# Substitutions in a minibinder for a Streptomyces sigma factor domain protein

The target is an RNA polymerase sigma factor 70 region 4 type 2 domain-containing protein from Streptomyces.

Target sequence: MPGHLSHARLAPPRPTPPWSRSVTHTVHSPHPYADPAYRSLARLLALAVAEELESMPAAQRQVLVLRYYADLPIREIALVLHVPEGTIKSRLHTAQAAMRARLRQVKVI

Starting binder: MSVEEEHEDLYRNIREFYATGDKEIEDRVLVQILHQLETGTFDKEALRRLAEELGKGPNKSPAMKNASLLASILLEEAEQ

Predicted complex (target, then binder):
Amino acid sequence: MPGHLSHARLAPPRPTPPWSRSVTHTVHSPHPYADPAYRSLARLLALAVAEELESMPAAQRQVLVLRYYADLPIREIALVLHVPEGTIKSRLHTAQAAMRARLRQVKVI
Amino acid sequence: MSVEEEHEDLYRNIREFYATGDKEIEDRVLVQILHQLETGTFDKEALRRLAEELGKGPNKSPAMKNASLLASILLEEAEQ
Repeated sequence: MPGHLSHARLAPPRPTPPWSRSVTHTVHSPHPYADPAYRSLARLLALAVAEELESMPAAQRQVLVLRYYADLPIREIALVLHVPEGTIKSRLHTAQAAMRARLRQVKVI
Repeated sequence: MSVEEEHEDLYRNIREFYATGDKEIEDRVLVQILHQLETGTFDKEALRRLAEELGKGPNKSPAMKNASLLASILLEEAEQ
């Protein structure tokens, strides 16, 4: 599923991600904030992320974990790991691309 | 509600979650994020704003941390 974000409202929806199908079925709920379908989608996302983190190279996993799960800004990750910020940015870019590919493979996105 | 109003409502709810730690607000935020991403209403600037707001606060659930990662992935894609 390519990114629809720049002009996504005009693009046809093909292929449909699994979570987008679940989302459309919950519109009738008077209380969308706790919809079980969205909680199931969050669980699917979590399983896919965990699997890809486990399979990716340690350096890539490390920067993703520090940035998104330990909430460290890039500057602090660079200090902790004793590498330049540019190296952190490059590792994050590569790790994000690998994660994106995995999420598309399992049709999360 | 207009697309801009939906985005501002989402950002406000994110900030309220950070201020209160309320799990029901966090669930609402997660639902809003996934719905708005599915409908394609986020342009690049709105995605940048979302990623910034999600990155400002501590104590996110694992689901919200995953949503933050997803927002960053989609922002990177949109910048091509």

Every structure and every change in binding described here is predicted rather than measured.

## Round 1: L34K

Problem: Predicted gain, loss or no change from L34K, in the binder's second helix?

Solution: A large loss. Leu34 rests against the target's Tyr38, whereas the lysine variant cannot be placed reliably. A charge is probably costly where a hydrocarbon side chain covers an aromatic ring.

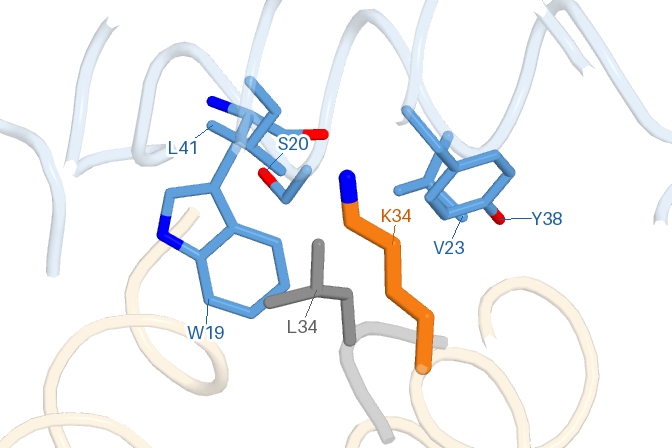
L34K overlaid on the parent's pose near target Trp19, Tyr38 and Leu41, with the old side chain gray, the new one orange and target residues blue. Dashes in these pictures mark polar contacts in a single prediction; the description keeps to bonds found in a majority of the models.

## Round 2: E76P

Problem: Might you tell me whether E76P, in the fourth helix, weakens predicted binding?

Solution: Yes, it does. Glu76 touches and hydrogen-bonds to the target's His93; with proline, the binding mode becomes uncertain. Proline cannot make that bond and lacks the backbone NH a helix relies on, so either defect could be responsible.

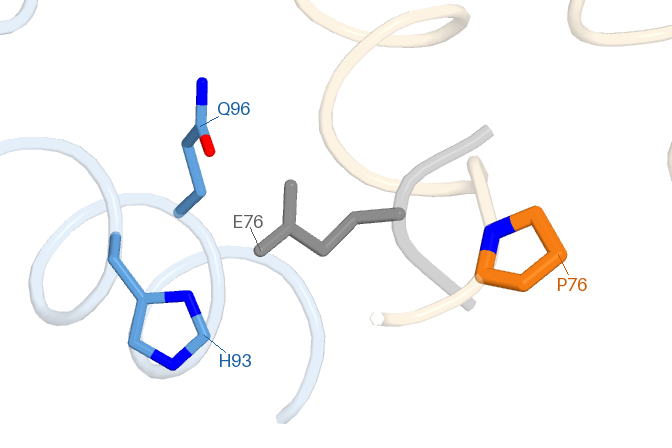
E76P beside target His93 and Gln96.

## Round 3: N66H

Problem: Is the N66H variant, altered in the fourth helix, expected to bind less well than the parent sequence?

Solution: Yes, less well. Asn66 touches the target's Leu45 and Val49 and hydrogen-bonds to its Tyr69. Histidine keeps these contacts and also leans on Ala46 and Tyr69, but the binder shifts. The ring may be too bulky to let the helix sit comfortably.

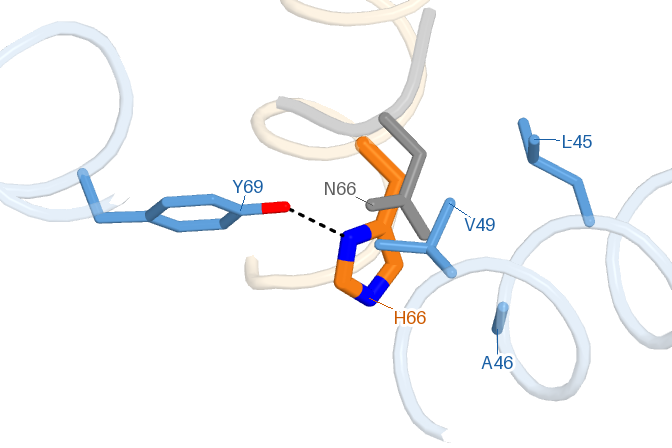
N66H among target Leu45, Ala46, Val49 and Tyr69.

## Round 4: N66S

Problem: Gain, loss or no change in predicted binding from N66S?

Solution: A gain, and this variant becomes the parent sequence. Serine gives up the target's Leu45 but keeps Val49 and the hydrogen bond to Tyr69, while touching Ala46 and bonding to its backbone.

The binder shifts here too. Its Glu24 and Asp27 form salt bridges with target Arg39 and Arg43, respectively, and its Val31 reaches Arg39. In exchange, packing is lost between binder Leu70 and target Ile109, Ile73 and Gln96, and Glu76 and His93. A small polar side chain seems to permit a better overall fit.

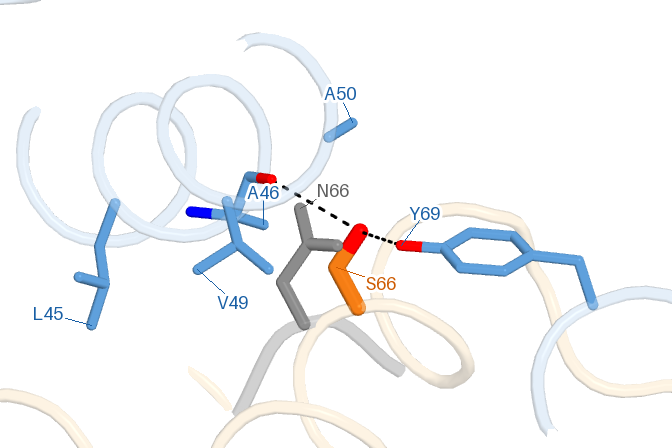
N66S among target Leu45, Ala46, Val49 and Tyr69.

## Round 5: K60Q

Problem: Could you say whether K60Q, in a binder loop, makes for a weaker binder in the model?

Solution: Yes, much weaker. Lys60 forms a salt bridge with the target's Asp71, and the glutamine variant has no dependable placement. Glutamine is polar but neutral, which suggests that the positive charge matters.

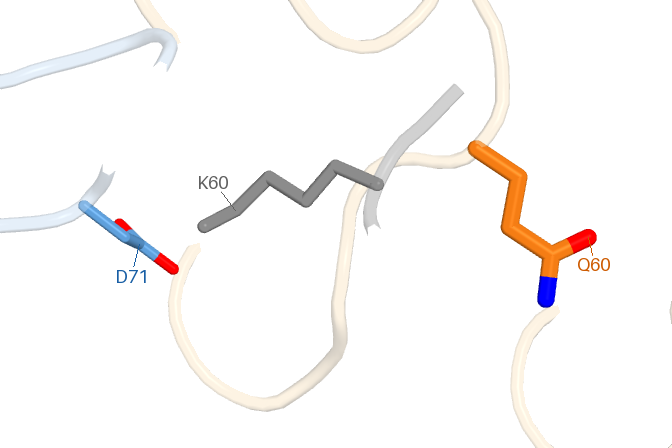
K60Q beside target Asp71.

## Round 6: L34K

Problem: With Ser66 in place, is the L34K variant predicted to bind less well than the parent sequence?

Solution: Yes, far less well. Leu34 now nestles among the target's Trp19, Tyr38, Leu41 and Ala42, and lysine again leaves the complex ill-defined. This nonpolar pocket offers no obvious partner for a charge.

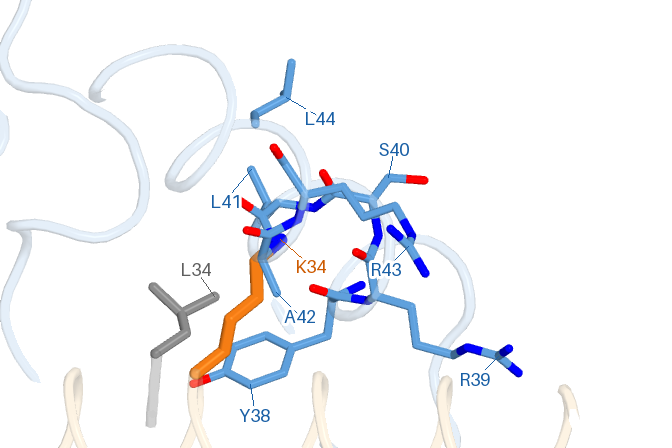
L34K overlaid on the parent's pose near target Tyr38, Leu41 and Ala42.

## Round 7: K65P

Problem: Computed gain, loss or no change from K65P, in the fourth helix?

Solution: A large loss. Lys65 lies along the target's Tyr69 and hydrogen-bonds to its backbone. No convincing complex emerges with proline, which has neither lysine's reach nor its amino group and may also distort the helix.

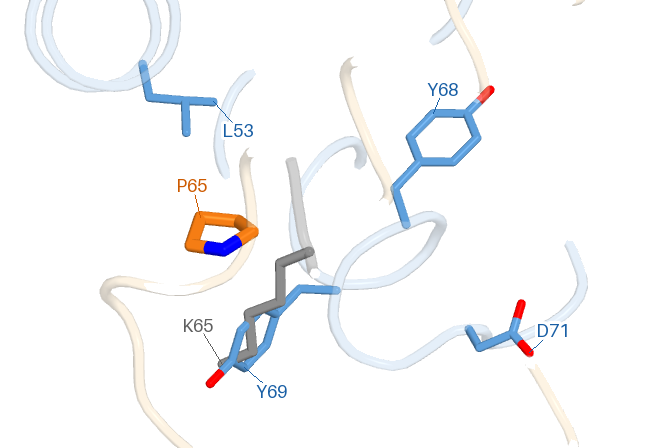
K65P near target Tyr68, Tyr69 and Asp71.

## Round 8: L30K

Problem: I wonder whether L30K, in the second helix, lowers the predicted affinity?

Solution: Yes, sharply. Leu30 only grazes the target's Ala42 and Arg43, yet the lysine variant finds no reliable position. Repulsion from Arg43 is a plausible cause: even a lightly engaged position can be sensitive to charge.

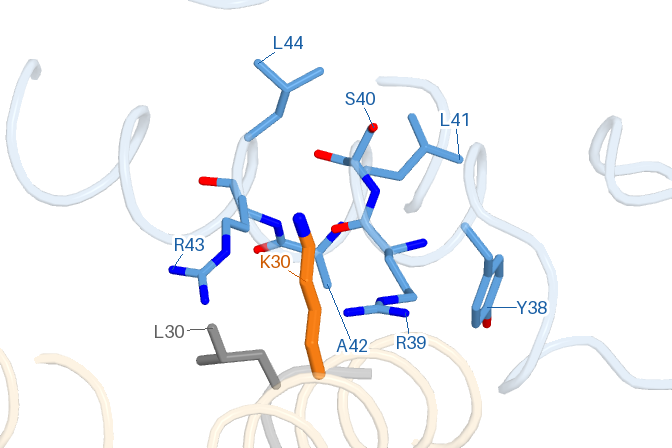
L30K overlaid on the parent's pose near target Ala42 and Arg43.

## Round 9: A67M

Problem: Should we expect the A67M variant, altered in the fourth helix, to bind less well than the parent sequence?

Solution: No, it is predicted to bind far better, and it becomes the parent sequence, retaining Ser66. Ala67 makes no lasting contact with the target, whereas methionine reaches the target's Leu45 and Ala46. Its long, flexible side chain probably covers nonpolar surface that alanine leaves unused.

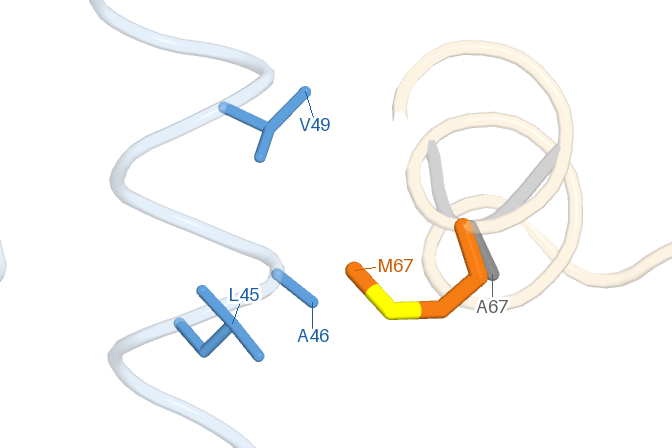
A67M beside target Leu45, Ala46 and Val49.

## Round 10: L34K

Problem: With Met67 also present, does L34K bring a predicted gain, a loss or no change?

Solution: A large loss. Leu34 occupies the target's pocket of Trp19, Tyr38, Leu41 and Ala42, but lysine holds no stable contact. Binder Gln32 loses target Tyr33, and binder His35 and Glu38 both leave Tyr38. Binder Leu30 gains Ala42, while Lys23 comes close to the like-charged target Arg43. Leu34 thus appears to anchor its neighbors as well.

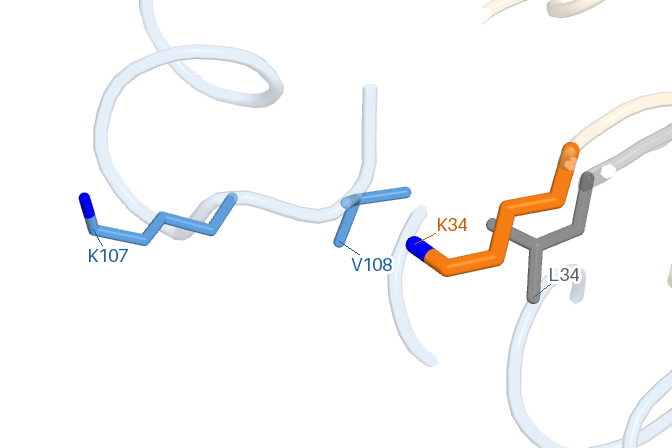
L34K with the parent overlaid on the variant's pose, near target Lys107 and Val108.

## Round 11: S72A

Problem: Might you tell me whether S72A, in the fourth helix, weakens modelled binding?

Solution: Not weaker, just about equivalent, so the parent sequence keeps serine. Ser72 touches and hydrogen-bonds to the target's Tyr68; alanine retains only the touch. The bond apparently adds little, perhaps because water can serve the same polar groups.

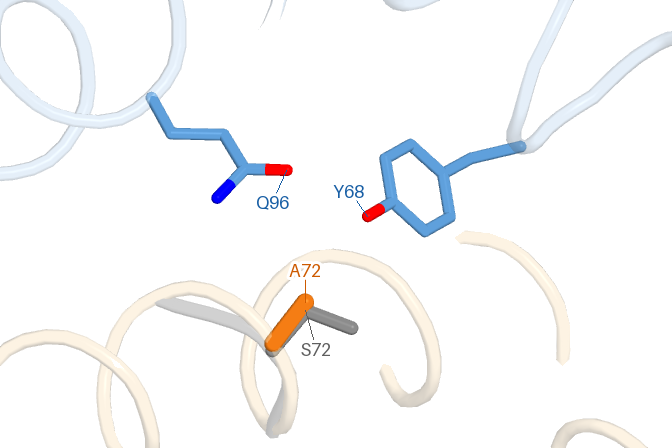
S72A near target Tyr68 and Gln96.

## Round 12: I73F

Problem: Is the I73F variant, also altered in the fourth helix, predicted to bind less well than the parent sequence?

Solution: Yes, less well. Ile73 sits against the target's Met99 and Arg100, and phenylalanine extends this to Tyr68, Gln96 and Leu103. Binder Leu69 gains target Leu53 and Tyr69, and binder Lys65 bonds to Tyr69 through its own backbone instead of its side chain. However, binder Lys60 loses target Asp71, salt bridge included. The larger ring may buy local contact at the expense of that distant pairing.

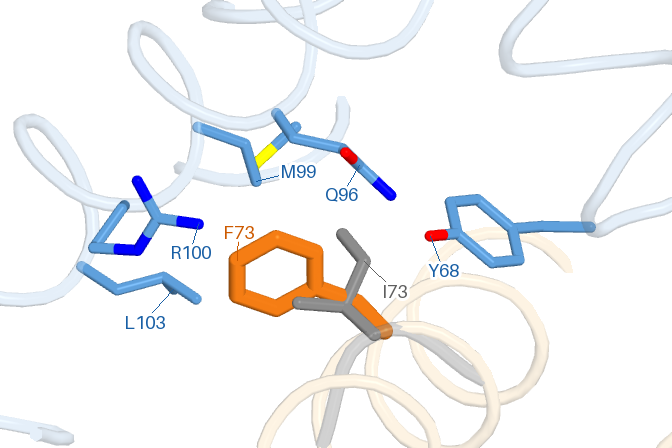
I73F with the parent overlaid on the variant's pose, among target Tyr68, Gln96, Met99, Arg100 and Leu103.

## Round 13: E26R

Problem: Predicted gain, loss or no change from E26R, in the second helix?

Solution: A large loss. Glu26 lies against the target's Arg43 and forms a salt bridge with it. The arginine variant cannot be positioned with confidence, probably because it removes that attraction and may add repulsion.

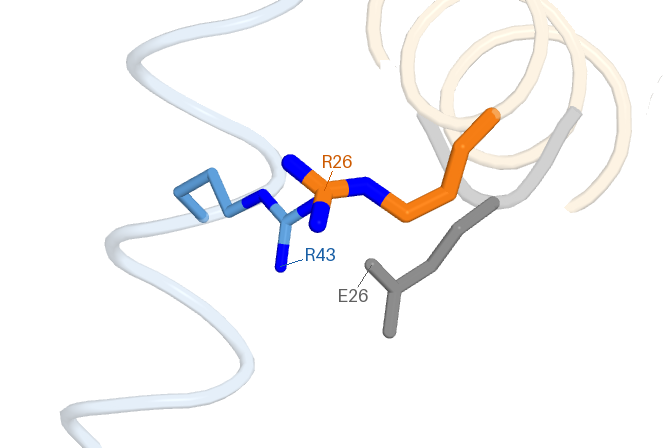
E26R overlaid on the parent's pose beside target Arg43.

## Round 14: A46V

Problem: Could you say whether A46V, in the binder's third helix, weakens predicted binding?

Solution: No, it is about equivalent, and the parent sequence stands. Neither alanine nor valine here engages the target consistently. The binder shifts, bringing its Leu30 against target Ala42 and its Leu37 against target Leu45, with no evident benefit.

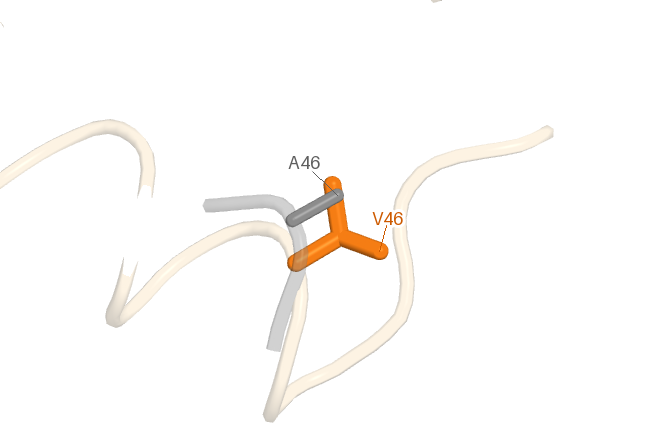
A46V in the binder, with no target residue close enough to draw.

## Round 15: L37I

Problem: Is the L37I variant, altered in the second helix, expected to bind less well than the parent sequence?

Solution: No, about as well, and leucine is retained. Leu37 just brushes the target's Pro2 and Leu45, while isoleucine brushes only Leu45. Such marginal contact seems indifferent to a change in branching.

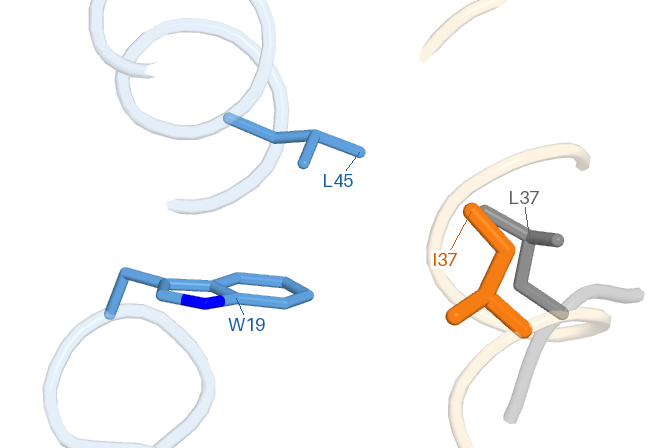
L37I near target Trp19 and Leu45.

## Round 16: L69M

Problem: Gain, loss or no change in computed binding from L69M, in the fourth helix?

Solution: A large loss. Leu69 rests on the target's Tyr68, and methionine also reaches Val49, Leu53, Leu64 and Tyr69. Meanwhile, packing disappears between binder Lys60 and target Asp71, and between binder Leu70 and target Val49. The longer chain may unsettle its surroundings, though the contacts do not explain so large a drop.

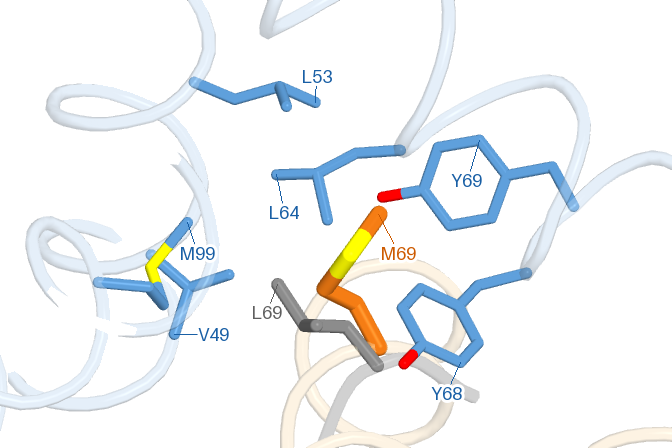
L69M among target Val49, Leu53, Leu64, Tyr68 and Tyr69.

## Round 17: K60A

Problem: I wonder whether the loop substitution K60A makes for a weaker binder in the model?

Solution: Yes, a weaker one. Lys60 touches the target's Asp71 and pairs with its charge, while alanine has no persistent contact. A new hydrogen bond from binder Gln32 to target Tyr33 does not make up the difference. As with glutamine, the missing charge is the likely cause.

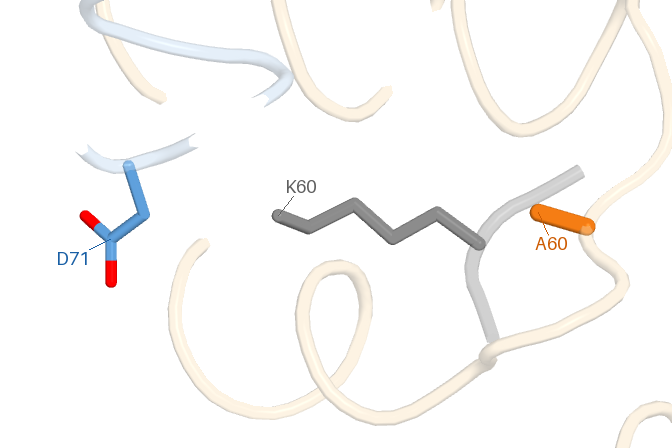
K60A beside target Asp71.

## Round 18: E26I

Problem: Is the E26I variant predicted to bind less well than the parent sequence?

Solution: Yes, far less well. Isoleucine cannot reproduce the salt bridge from Glu26 to the target's Arg43, and no trustworthy arrangement results. Since neutral and positive replacements both suffer, the acidic group itself seems important.

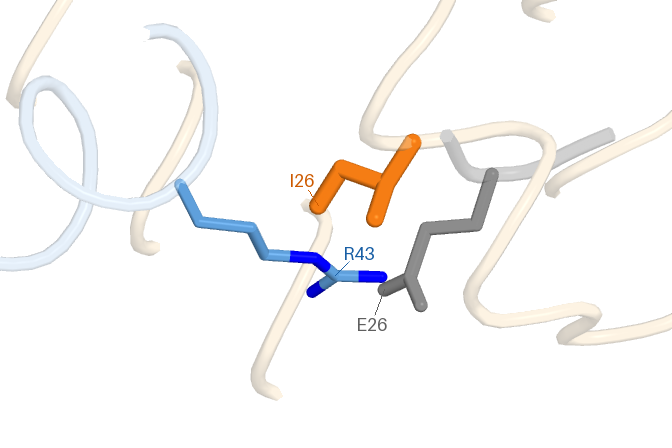
E26I overlaid on the parent's pose beside target Arg43.

## The resulting design

The best design carries N66S and A67M. It is predicted to bind far better than the starting binder, through a confidently modelled interface.

Final sequence: MSVEEEHEDLYRNIREFYATGDKEIEDRVLVQILHQLETGTFDKEALRRLAEELGKGPNKSPAMKSMSLLASILLEEAEQ

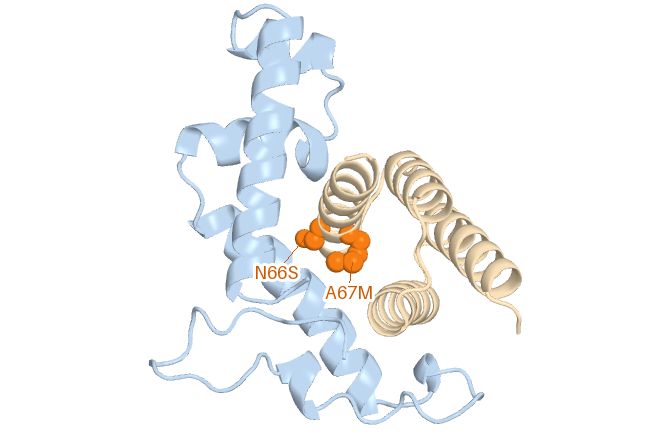
The whole final complex, with the target pale blue, the binder pale orange and the side chains that differ from the start as orange spheres.

## What this target wants from a binder

On the binder's second helix, the predictions favor Leu34 in the target's pocket of Trp19, Tyr38, Leu41 and Ala42, and an acid at position 26 facing target Arg43. Binder Glu24 and Asp27 add salt bridges to the same basic patch, though neither is tested by substitution. In the loop, the predictions favor a positive charge at position 60, opposite target Asp71.

On the fourth helix, they favor a small polar residue at 66, bonding to target Ala46 and Tyr69, and a long nonpolar one at 67, reaching target Leu45 and Ala46. They also favor keeping Lys65 against target Tyr69, Leu69 against Tyr68, Ile73 against Met99 and Arg100, and Glu76 by His93. Binder positions 37, 46 and 72 tolerate the modest changes tried.

The predictions argue against positive charge at binder positions 26, 30 and 34, neutral replacements at 26 and 60, and proline at 65 and 76. They also discourage histidine at 66, methionine at 69 and phenylalanine at 73, each of which touches more of the target yet is expected to bind less well.